Interviewer: The target is a DUF1569 domain-containing protein from the Bacteroidota/Chlorobiota group: MKNLLNAAVNKEIIDRLNSLTPSSQAQWGKMDVAQMLAHCQVPMQVAVGEVKLKKGWIGIFFGRLVKKQLMSDKPLKRGLPTDKSFLVVDQRDFDVEKEKLAVLINHFVAKGPMGISKNPHPIFGDMTPDEWGYLAWKHLDHHLTQFGA

The starting design is a 72-residue minibinder: SDEEYHAFLEEQLEEFGKENANEYYEENLESPQIKEIMRVTIIMNAGVEYSDVEGLSAEELLDILVDLFMGI

Co-folded model of the target and the binder:
């Protein structure tokens, strides 16, 4: 199970991030590459404790089920029928958003297993360092793959 | 309507808040009731139409819920 706190996994993710260009094309979905880079920042901000999310109806009814599926080996789905409703829709600067995401990834690693484990997920509650590391990797891997990286 | 969907979810919350809802969901994911809770939750969170989610399997509905949470 991949873990973003692992040095080799982190390096692979950073190398993939650095392979993107402003002209990288989505293989599915409606976001451009700069919008995707902005999109990826929110889960990282939650992981490092910069953003607090409200539980909402998803968390109230399905929080445990969603966590169970996210922690499984099942890959995230591509191009689901309603994905158009969740896009970052404003124009974004590629270089700005890439730097912001890289800084957040580095901050996550710098917190380390002990620092990250003190942050309960706003919806899932207590998380192990391995669960945080896998969640962060899985989301980044999905979107890097989305753009051919 | 949004008012009807909200009332539906509140009613379901009251029903399941009195029982161990997690075990029930895992055992009954394909039930019409649990699928309808998933559909309405997706509609309320994403602003899509009922027709967009009406024919989806429990697995497809759960995939959308995961995507909504992750912002995919």
């Amino acid at each position: 199970m991949k873990n973003l706190l692992n040095a080799a996994v982190n390096k692979e993710i950073i190398d993939r991030l650095n392979s993107l260009t402003p002209s990288s094309q989505a293989q599915w979905g409606k976001m451009d590459v700069a919008q995707m880079l902005a999109h990826c920042q929110v889960p990282m901000q939650v992981a490092v404790g910069e953003v607090k999310l409200k539980k909402g109806w998803i968390g109230i009814f399905f929080g445990r089920l969603v966590k169970k599926q996210l922690m499984s080996d099942k890959p995230l789905k591509r191009g689901l029928p309603t994905d158009k409703s969740f896009l970052v829709v404003d124009q974004r600067d590629f270089d700005v958003e890439k730097e912001k995401l890289a800084v957040l990834i580095n901050h996550f690693v710098a917190k380390g297993p002990m620092g990250i484990s003190k942050n309960p997920h706003p919806i899932f509650g207590d998380m192990t360092p391995d669960e945080w590391g896998y969640l962060a990797w899985k989301h980044l891997d999905h979107h890097l793959t989305q753009f051919g990286a | 309507s949004d008012e009807e969907y909200h009332a539906f979810l509140e009613e379901q919350l009251e029903e399941f808040g009195k029982e161990n809802a997690n075990e029930y969901y895992e055992e009954n994911l394909e039930s019409p009731q649990i699928k309808e809770i998933m559909r309405v939750t997706i509609i309320m969170n994403a602003g899509v139409e009922y027709s967009d989610v009406e024919g989806l399997s429990a697995e497809e509905l759960l995939d959308i819920l995961v995507d909504l949470f992750m912002g995919i």

What does the site look like?

Designer: One part is a helical, hydrophobic stretch of the target, including Trp57, Ile58, Phe61, Phe62 and Leu65. Another includes the target's loop around Lys77 and Leu80, along with its His39, His139, His142 and His143. Every structure and effect here is predicted, and none comes from measurement.

Interviewer: Binder Tyr25, in helix 2, rests against target Phe61, Phe62 and Leu65, while binder Val48, in a loop, grazes target Thr82. Would Tyr25 to Lys with Val48 to Ile disrupt binding?

Designer: Yes, predicted binding is severely disrupted. No reliable bound arrangement emerges, so there are no contacts to interpret. A charge among hydrophobic side chains may be costly, but the edits are not separated. The start remains the parent sequence, the best design so far.

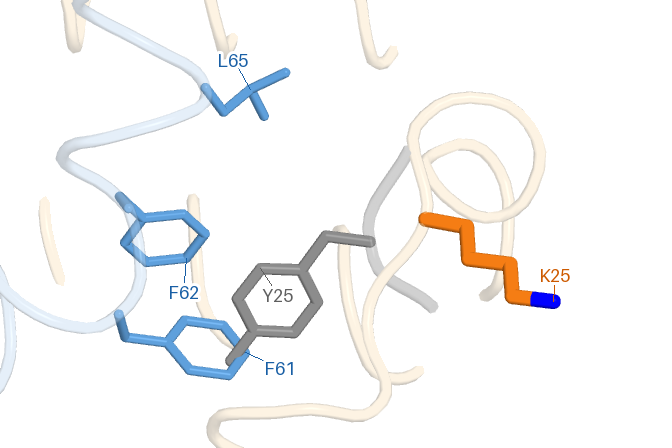
Binder Tyr25 to Lys near target Phe61, Phe62 and Leu65, with the old side chain gray, the new one orange and target residues blue. In every panel, a dashed line is a polar contact in that particular model; the discussion ignores those that don't recur across predictions.

Interviewer: Binder Leu9, in helix 1, touches target Trp57 and Phe61. Binder Phe69, in helix 4, meets target Val66, Leu70, His121, Ile123 and Phe124. Would Leu9 to Ile with Phe69 to Val mature affinity?

Designer: No, it erodes predicted affinity. Ile9 keeps both partners, while Val69 loses target Leu70 and His121. Contacts also shift elsewhere, leaving the cause uncertain.

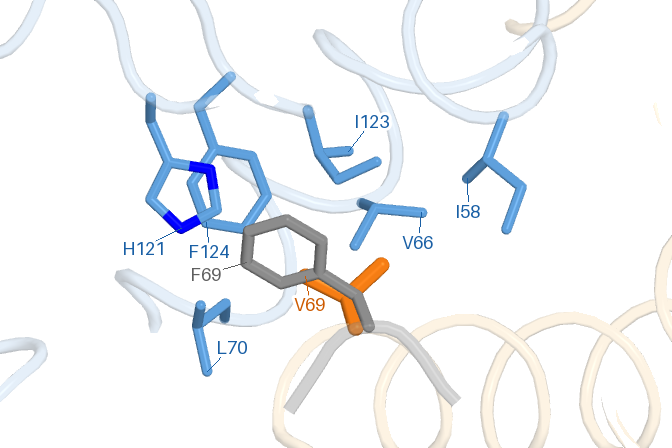
Binder Phe69 to Val among target Val66, Leu70, His121, Ile123 and Phe124.

Interviewer: Binder Glu59, in helix 4, forms a salt bridge with target Lys74. Quick check on Glu59 to Ala: gain, loss, or wash?

Designer: A predicted wash. Alanine has no lasting target contact. The bridge probably contributes little, as is common when water competes for the charges.

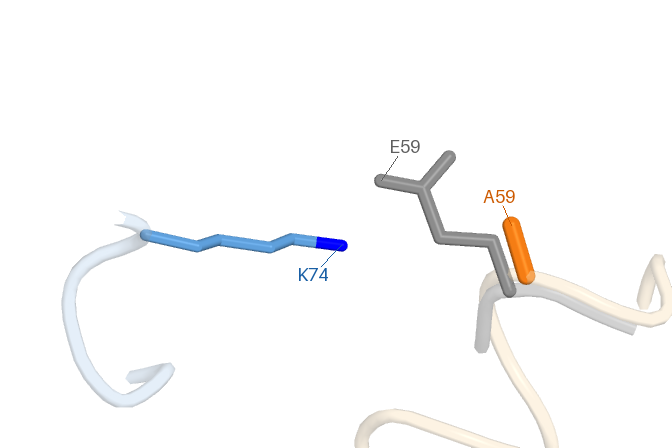
Binder Glu59 to Ala beside target Lys74.

Interviewer: Binder Leu13, in helix 1, touches target Ile60 and Phe61. In helix 4, binder Leu62 and Asp67 touch target Gln69 and Leu80, respectively. True or false: combining Leu13 to Phe, Leu62 to Lys and Asp67 to Gly would outperform the parent sequence.

Designer: False, it is predicted to underperform. Phe13 keeps the same partners, Lys62 lies against target Leu65 and hydrogen-bonds to target Gln69, and Gly67 hardly reaches target Leu80. Glycine may loosen the helix, though any of the three could be responsible.

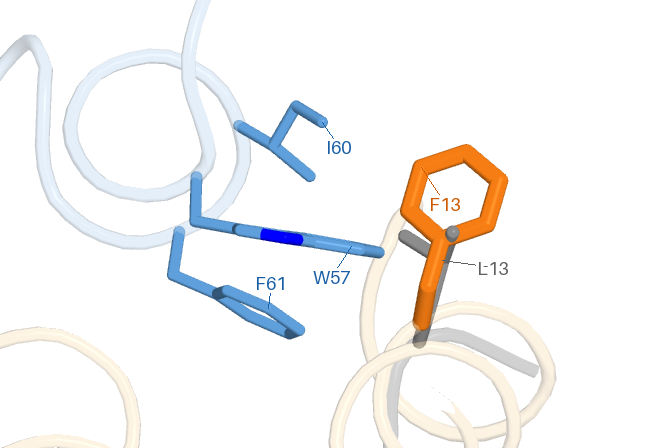
Binder Leu13 to Phe near target Trp57, Ile60 and Phe61.

Interviewer: Binder Thr41, in helix 3, sits against target Trp57, Ile58 and Phe62. Would Thr41 to Ile disrupt binding?

Designer: No, it enhances predicted binding, and this mutant becomes the parent sequence. Ile41 keeps those partners and adds target Phe61, while binder Ile34 and Met44 gain contact with target Phe62 and Trp57, respectively. Replacing a hydroxyl with hydrocarbon probably suits this oily patch.

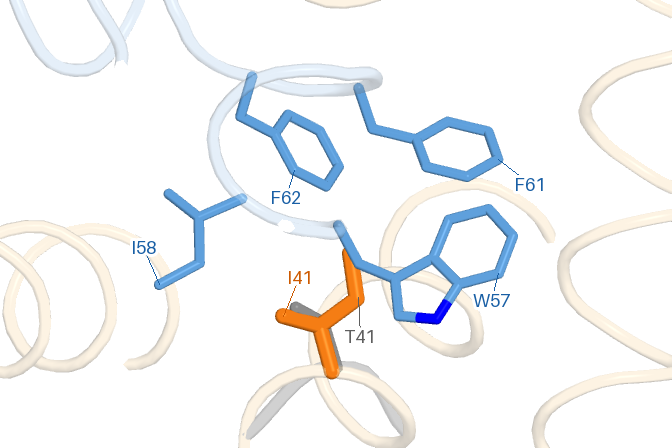
Binder Thr41 to Ile among target Trp57, Ile58, Phe61 and Phe62.

Interviewer: Binder Tyr25 now touches target Phe61 and Phe62, and binder Phe69 still spans target Val66, Leu70, His121, Ile123 and Phe124. Would Tyr25 to Ala with Phe69 to Ala count as affinity-maturing?

Designer: Yes, computed affinity improves, and both edits carry forward. Ala25 retains target Phe62, and Ala69 retains target Ile123 and Phe124. Binder Phe16 and Ala21 now reach target Phe61. Removing bulk may let the helices settle more comfortably, but neither edit earns the credit alone.

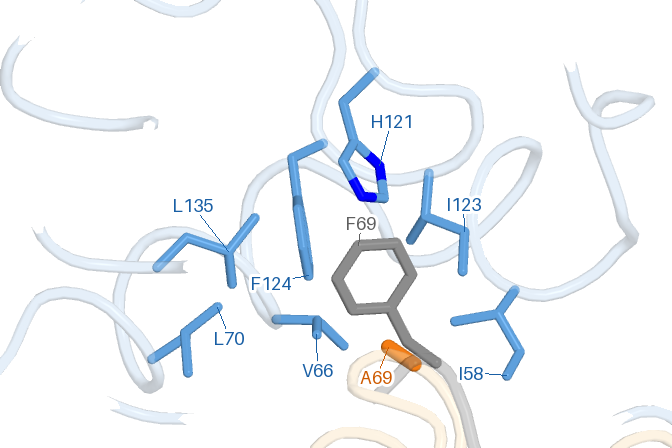
Binder Phe69 to Ala near target Val66, Leu70, His121, Ile123 and Phe124.

Interviewer: Binder Met38, in helix 3, leans on target Phe62. Met38 to Gln: gain, loss, or wash?

Designer: A wash in the predictions. Glutamine touches the same ring, so a similarly long, more polar side chain seems adequate. The parent sequence keeps methionine.

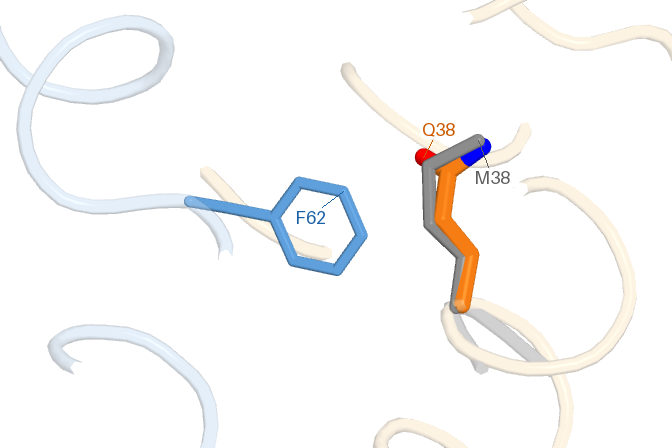
Binder Met38 to Gln beside target Phe62.

Interviewer: Binder loop residue Leu29 touches target Leu65. Binder Met44, in helix 3, touches target Trp57 and hydrogen-bonds through its backbone to target Lys84. True or false: Leu29 to Tyr with Met44 to Glu would beat the parent sequence.

Designer: False, they are expected to tie. Tyr29 keeps its partner, while Glu44 keeps the backbone bond but leaves target Trp57. That packing may be dispensable, or the edits may offset each other.

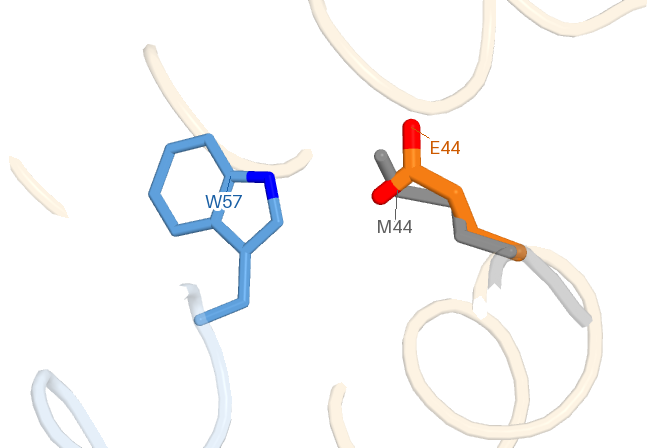
Binder Met44 to Glu beside target Trp57.

Interviewer: Binder Asp67 lies against target Leu80. Would Asp67 to Asn disrupt binding?

Designer: No, modelled binding strengthens, and the edit joins the parent sequence. Asn67 hydrogen-bonds to the backbone of target Lys77. Its amide can donate a hydrogen bond where aspartate's carboxylate cannot, which likely explains the gain, even though binder Asp63 loses a salt bridge to that lysine.

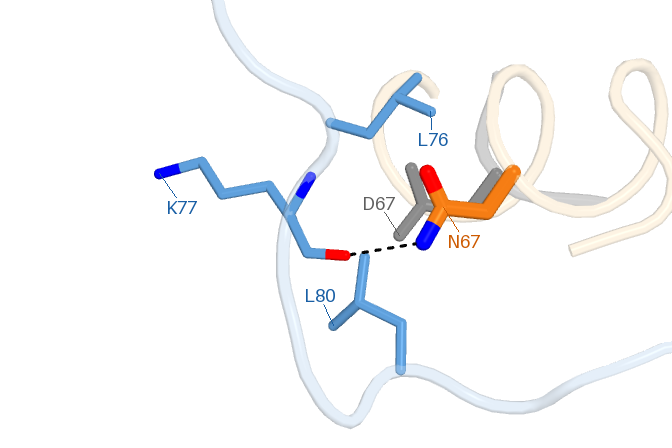
Binder Asp67 to Asn near target Leu76, Lys77 and Leu80.

Interviewer: Binder Leu62 contacts target Leu65 and Gln69. Would Leu62 to Asn mature affinity?

Designer: No, predicted affinity stays flat. Asn62 still touches target Leu65 and hydrogen-bonds to target Gln69, perhaps an even trade for leucine's packing.

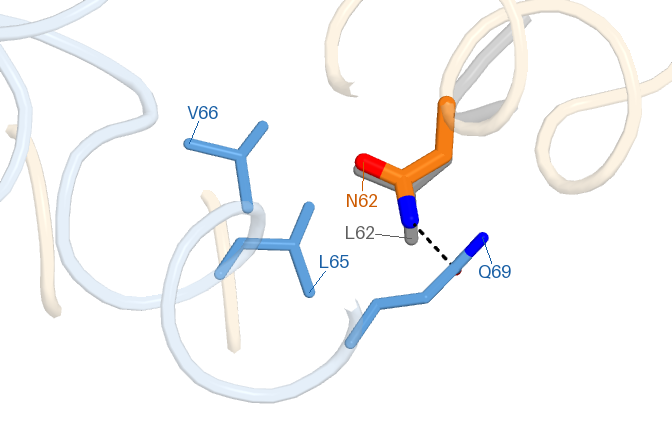
Binder Leu62 to Asn near target Leu65, Val66 and Gln69.

Interviewer: Binder Met38 touches target Phe62, and the backbone of Gly71, in the binder's tail, hydrogen-bonds to target His39 and His139. Met38 to Val with Gly71 to Glu: gain, loss, or wash?

Designer: A predicted loss. Val38 keeps its partner, and Glu71 bonds to both histidines plus target His143. However, binder Asn67 loses its bond to target Lys77, and binder Met70 loses some packing. Fitting glutamate in may displace the end of helix 4, though valine could also contribute.

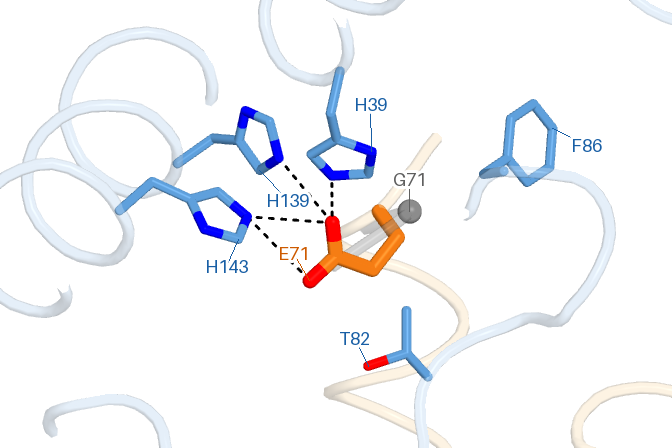
Binder Gly71 to Glu among target His39, Thr82, His139 and His143.

Interviewer: Binder His6, in helix 1, touches and hydrogen-bonds to target Trp57, while binder Ile41 meets target Trp57, Ile58 and Phe62. True or false: His6 to Trp with Ile41 to Val would outperform the parent sequence.

Designer: False, the computed result is a tie. Trp6 keeps the packing without the hydrogen bond, and Val41 keeps all three partners. Valine probably preserves the nonpolar character this patch favors.

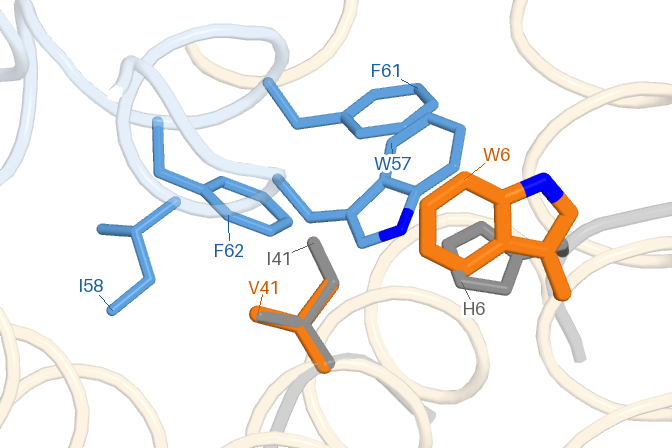
Binder Ile41 to Val and His6 to Trp near target Trp57, Ile58, Phe61 and Phe62.

Interviewer: Binder Leu13 touches target Ile60 and Phe61, binder Ala25 touches target Phe62, and binder Ile64, in helix 4, touches target Leu80 and Pro81. Would Leu13 to Val, Ala25 to Glu and Ile64 to Arg together disrupt binding?

Designer: Yes, predicted binding weakens. Val13 switches to target Trp57, Glu25 forms a salt bridge with target Arg64, and the binder's new Arg64 keeps only target Leu80. Binder His6 and Leu9 lose target Trp57, suggesting that helix 1 shifts at a cost the new bridge does not repay.

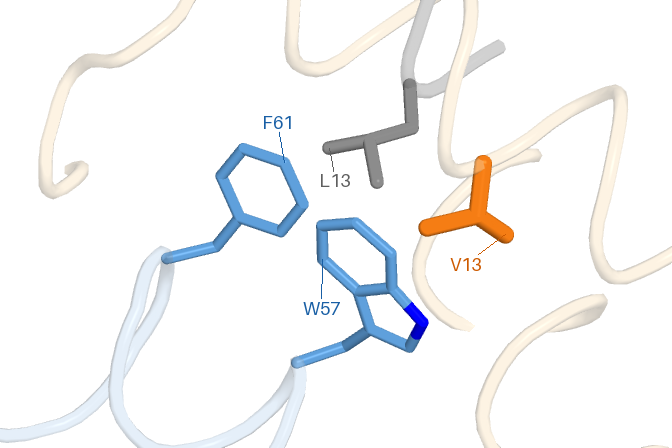
Binder Leu13 to Val near target Trp57 and Phe61, with the old binder laid onto the new pose.

Interviewer: Binder Asn22, in helix 2, hydrogen-bonds to the target backbone at Gly59, Ile60, Gly63 and Arg64. Both it and binder Ala25 touch target Phe62. Would Asn22 to Glu with Ala25 to Thr mature affinity?

Designer: No, predicted affinity falls sharply. Glu22 has no stable target contact, Thr25 only brushes target Leu65, and helix 1 contacts shift again. Glutamate cannot donate hydrogen bonds to backbone carbonyls, and threonine may crowd the interface, so either could be responsible.

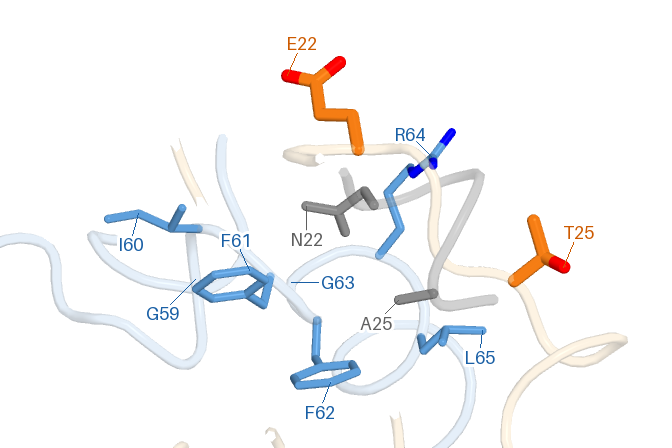
Binder Asn22 to Glu and Ala25 to Thr along target Gly59 through Leu65.

Interviewer: Binder Glu59 still pairs with target Lys74. Glu59 to Val: gain, loss, or wash?

Designer: A wash, as modelled. Like alanine, valine makes no persistent target contact, again suggesting that the bridge is optional.

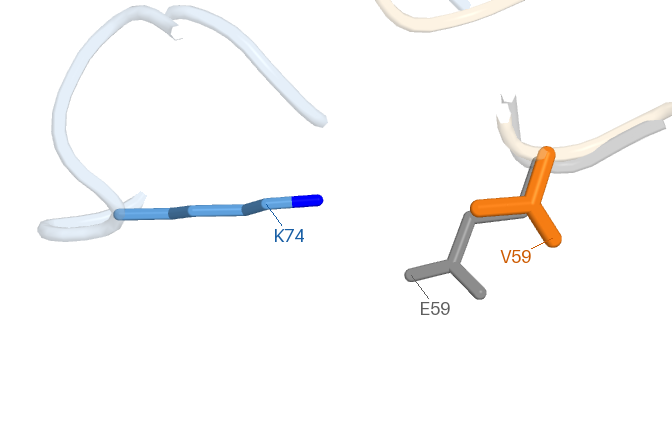
Binder Glu59 to Val beside target Lys74.

Interviewer: Binder Asn22 holds that target backbone stretch, and binder Asn45, in helix 3, skims target Ile58 and Thr82 through Lys84. Binder Met70, in helix 4, contacts target Leu70, Leu76, Leu135, Lys138 and His139. True or false: combining Asn22 to Gln, Asn45 to Gln and Met70 to Ala would outperform the parent sequence.

Designer: True, it is predicted to, and all three carry forward. Gln22 bonds to the target backbone at Gly59, Gly63 and Arg64. Gln45 touches target Ile58, hydrogen-bonds to target Asp83 and pairs backbones with target Lys84. Ala70 keeps only target Leu70. The longer reach of Gln45 may help, but its contribution is not isolated.

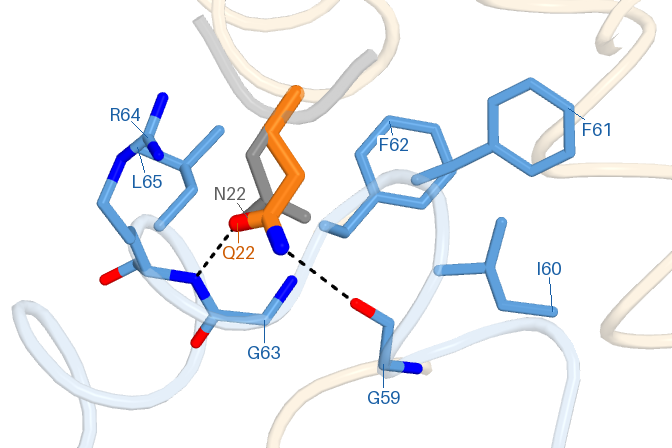
Binder Asn22 to Gln along target Gly59 through Leu65.

Interviewer: Binder Glu10, in helix 1, touches target Trp57, and binder Asn67 bonds to the backbone of target Lys77. Would Glu10 to Asp with Asn67 to Glu disrupt binding?

Designer: Yes, and the predicted loss is large. Asp10 keeps its partner, while Glu67 gives up the bond and rests on target Leu80. Losing the amide donor is a plausible cause, consistent with aspartate's poorer showing there, although Asp10 may share the blame.

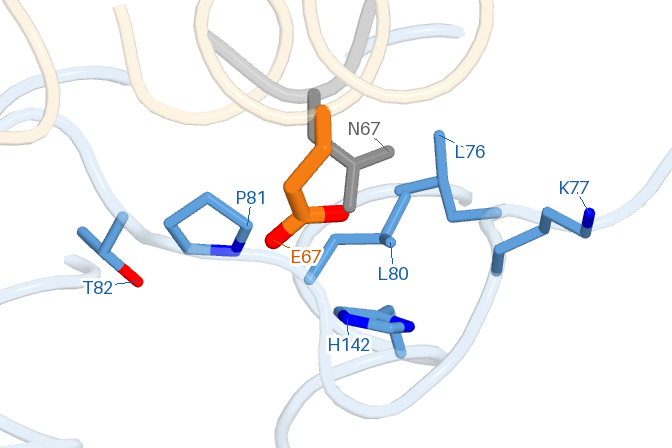
Binder Asn67 to Glu near target Lys77, Leu80 and Pro81.

Interviewer: Starting again from binder Asn67 and its bond to target Lys77, would Asn67 to Tyr be affinity-maturing?

Designer: No, it erodes computed affinity. Tyr67 touches target Lys77, Leu80, Pro81 and His142, and hydrogen-bonds to that histidine and the backbone of target Gly79. The added contacts do not explain the decline. Perhaps they fail to replace the original bond, or binder Ile72's lost contact with target His143.

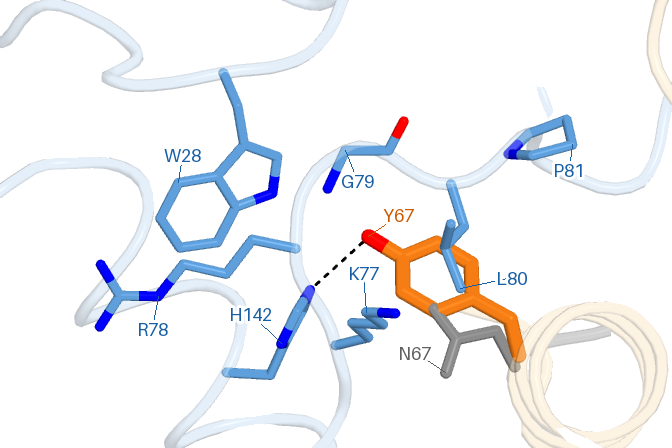
Binder Asn67 to Tyr near target Lys77, Gly79, Leu80, Pro81 and His142.

Interviewer: Which design comes out best overall?

Designer: The one carrying Asn22 to Gln, Tyr25 to Ala, Thr41 to Ile, Asn45 to Gln, Asp67 to Asn, Phe69 to Ala and Met70 to Ala: SDEEYHAFLEEQLEEFGKENAQEYAEENLESPQIKEIMRVIIIMQAGVEYSDVEGLSAEELLDILVNLAAGI

It is predicted to bind far better than the start, with a confidently modelled interface.

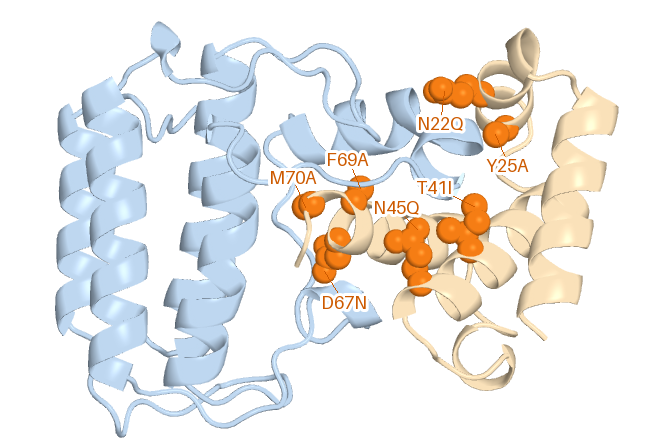
The whole final complex, with the target pale blue, the binder pale orange and side chains that differ from the start as orange spheres.

Interviewer: What does this target want from a binder?

Designer: The predictions favor nonpolar cover for target Trp57, Ile58, Phe61 and Phe62, supplied by binder residues such as Leu9, Leu13, Ile37, Ile41 and Leu65. They also favor neutral amides at binder positions 22, 45 and 67, facing the target's backbone and its Asp83. Binder Ile41 and Asn67 have the clearest support, since each improves predicted binding alone.

Alanine suits binder positions 25, 69 and 70, though that evidence comes from combined edits, and binder Gly71 and Ile72 engage the target's histidines. Binder position 59 can do without its salt bridge, while 38 and 62 tolerate amides.

The predictions disfavor acids or tyrosine at binder position 67 and, less certainly, charges at 22, 25 and 71. They also argue against adding contacts at the expense of existing hydrogen bonds to the target's loop.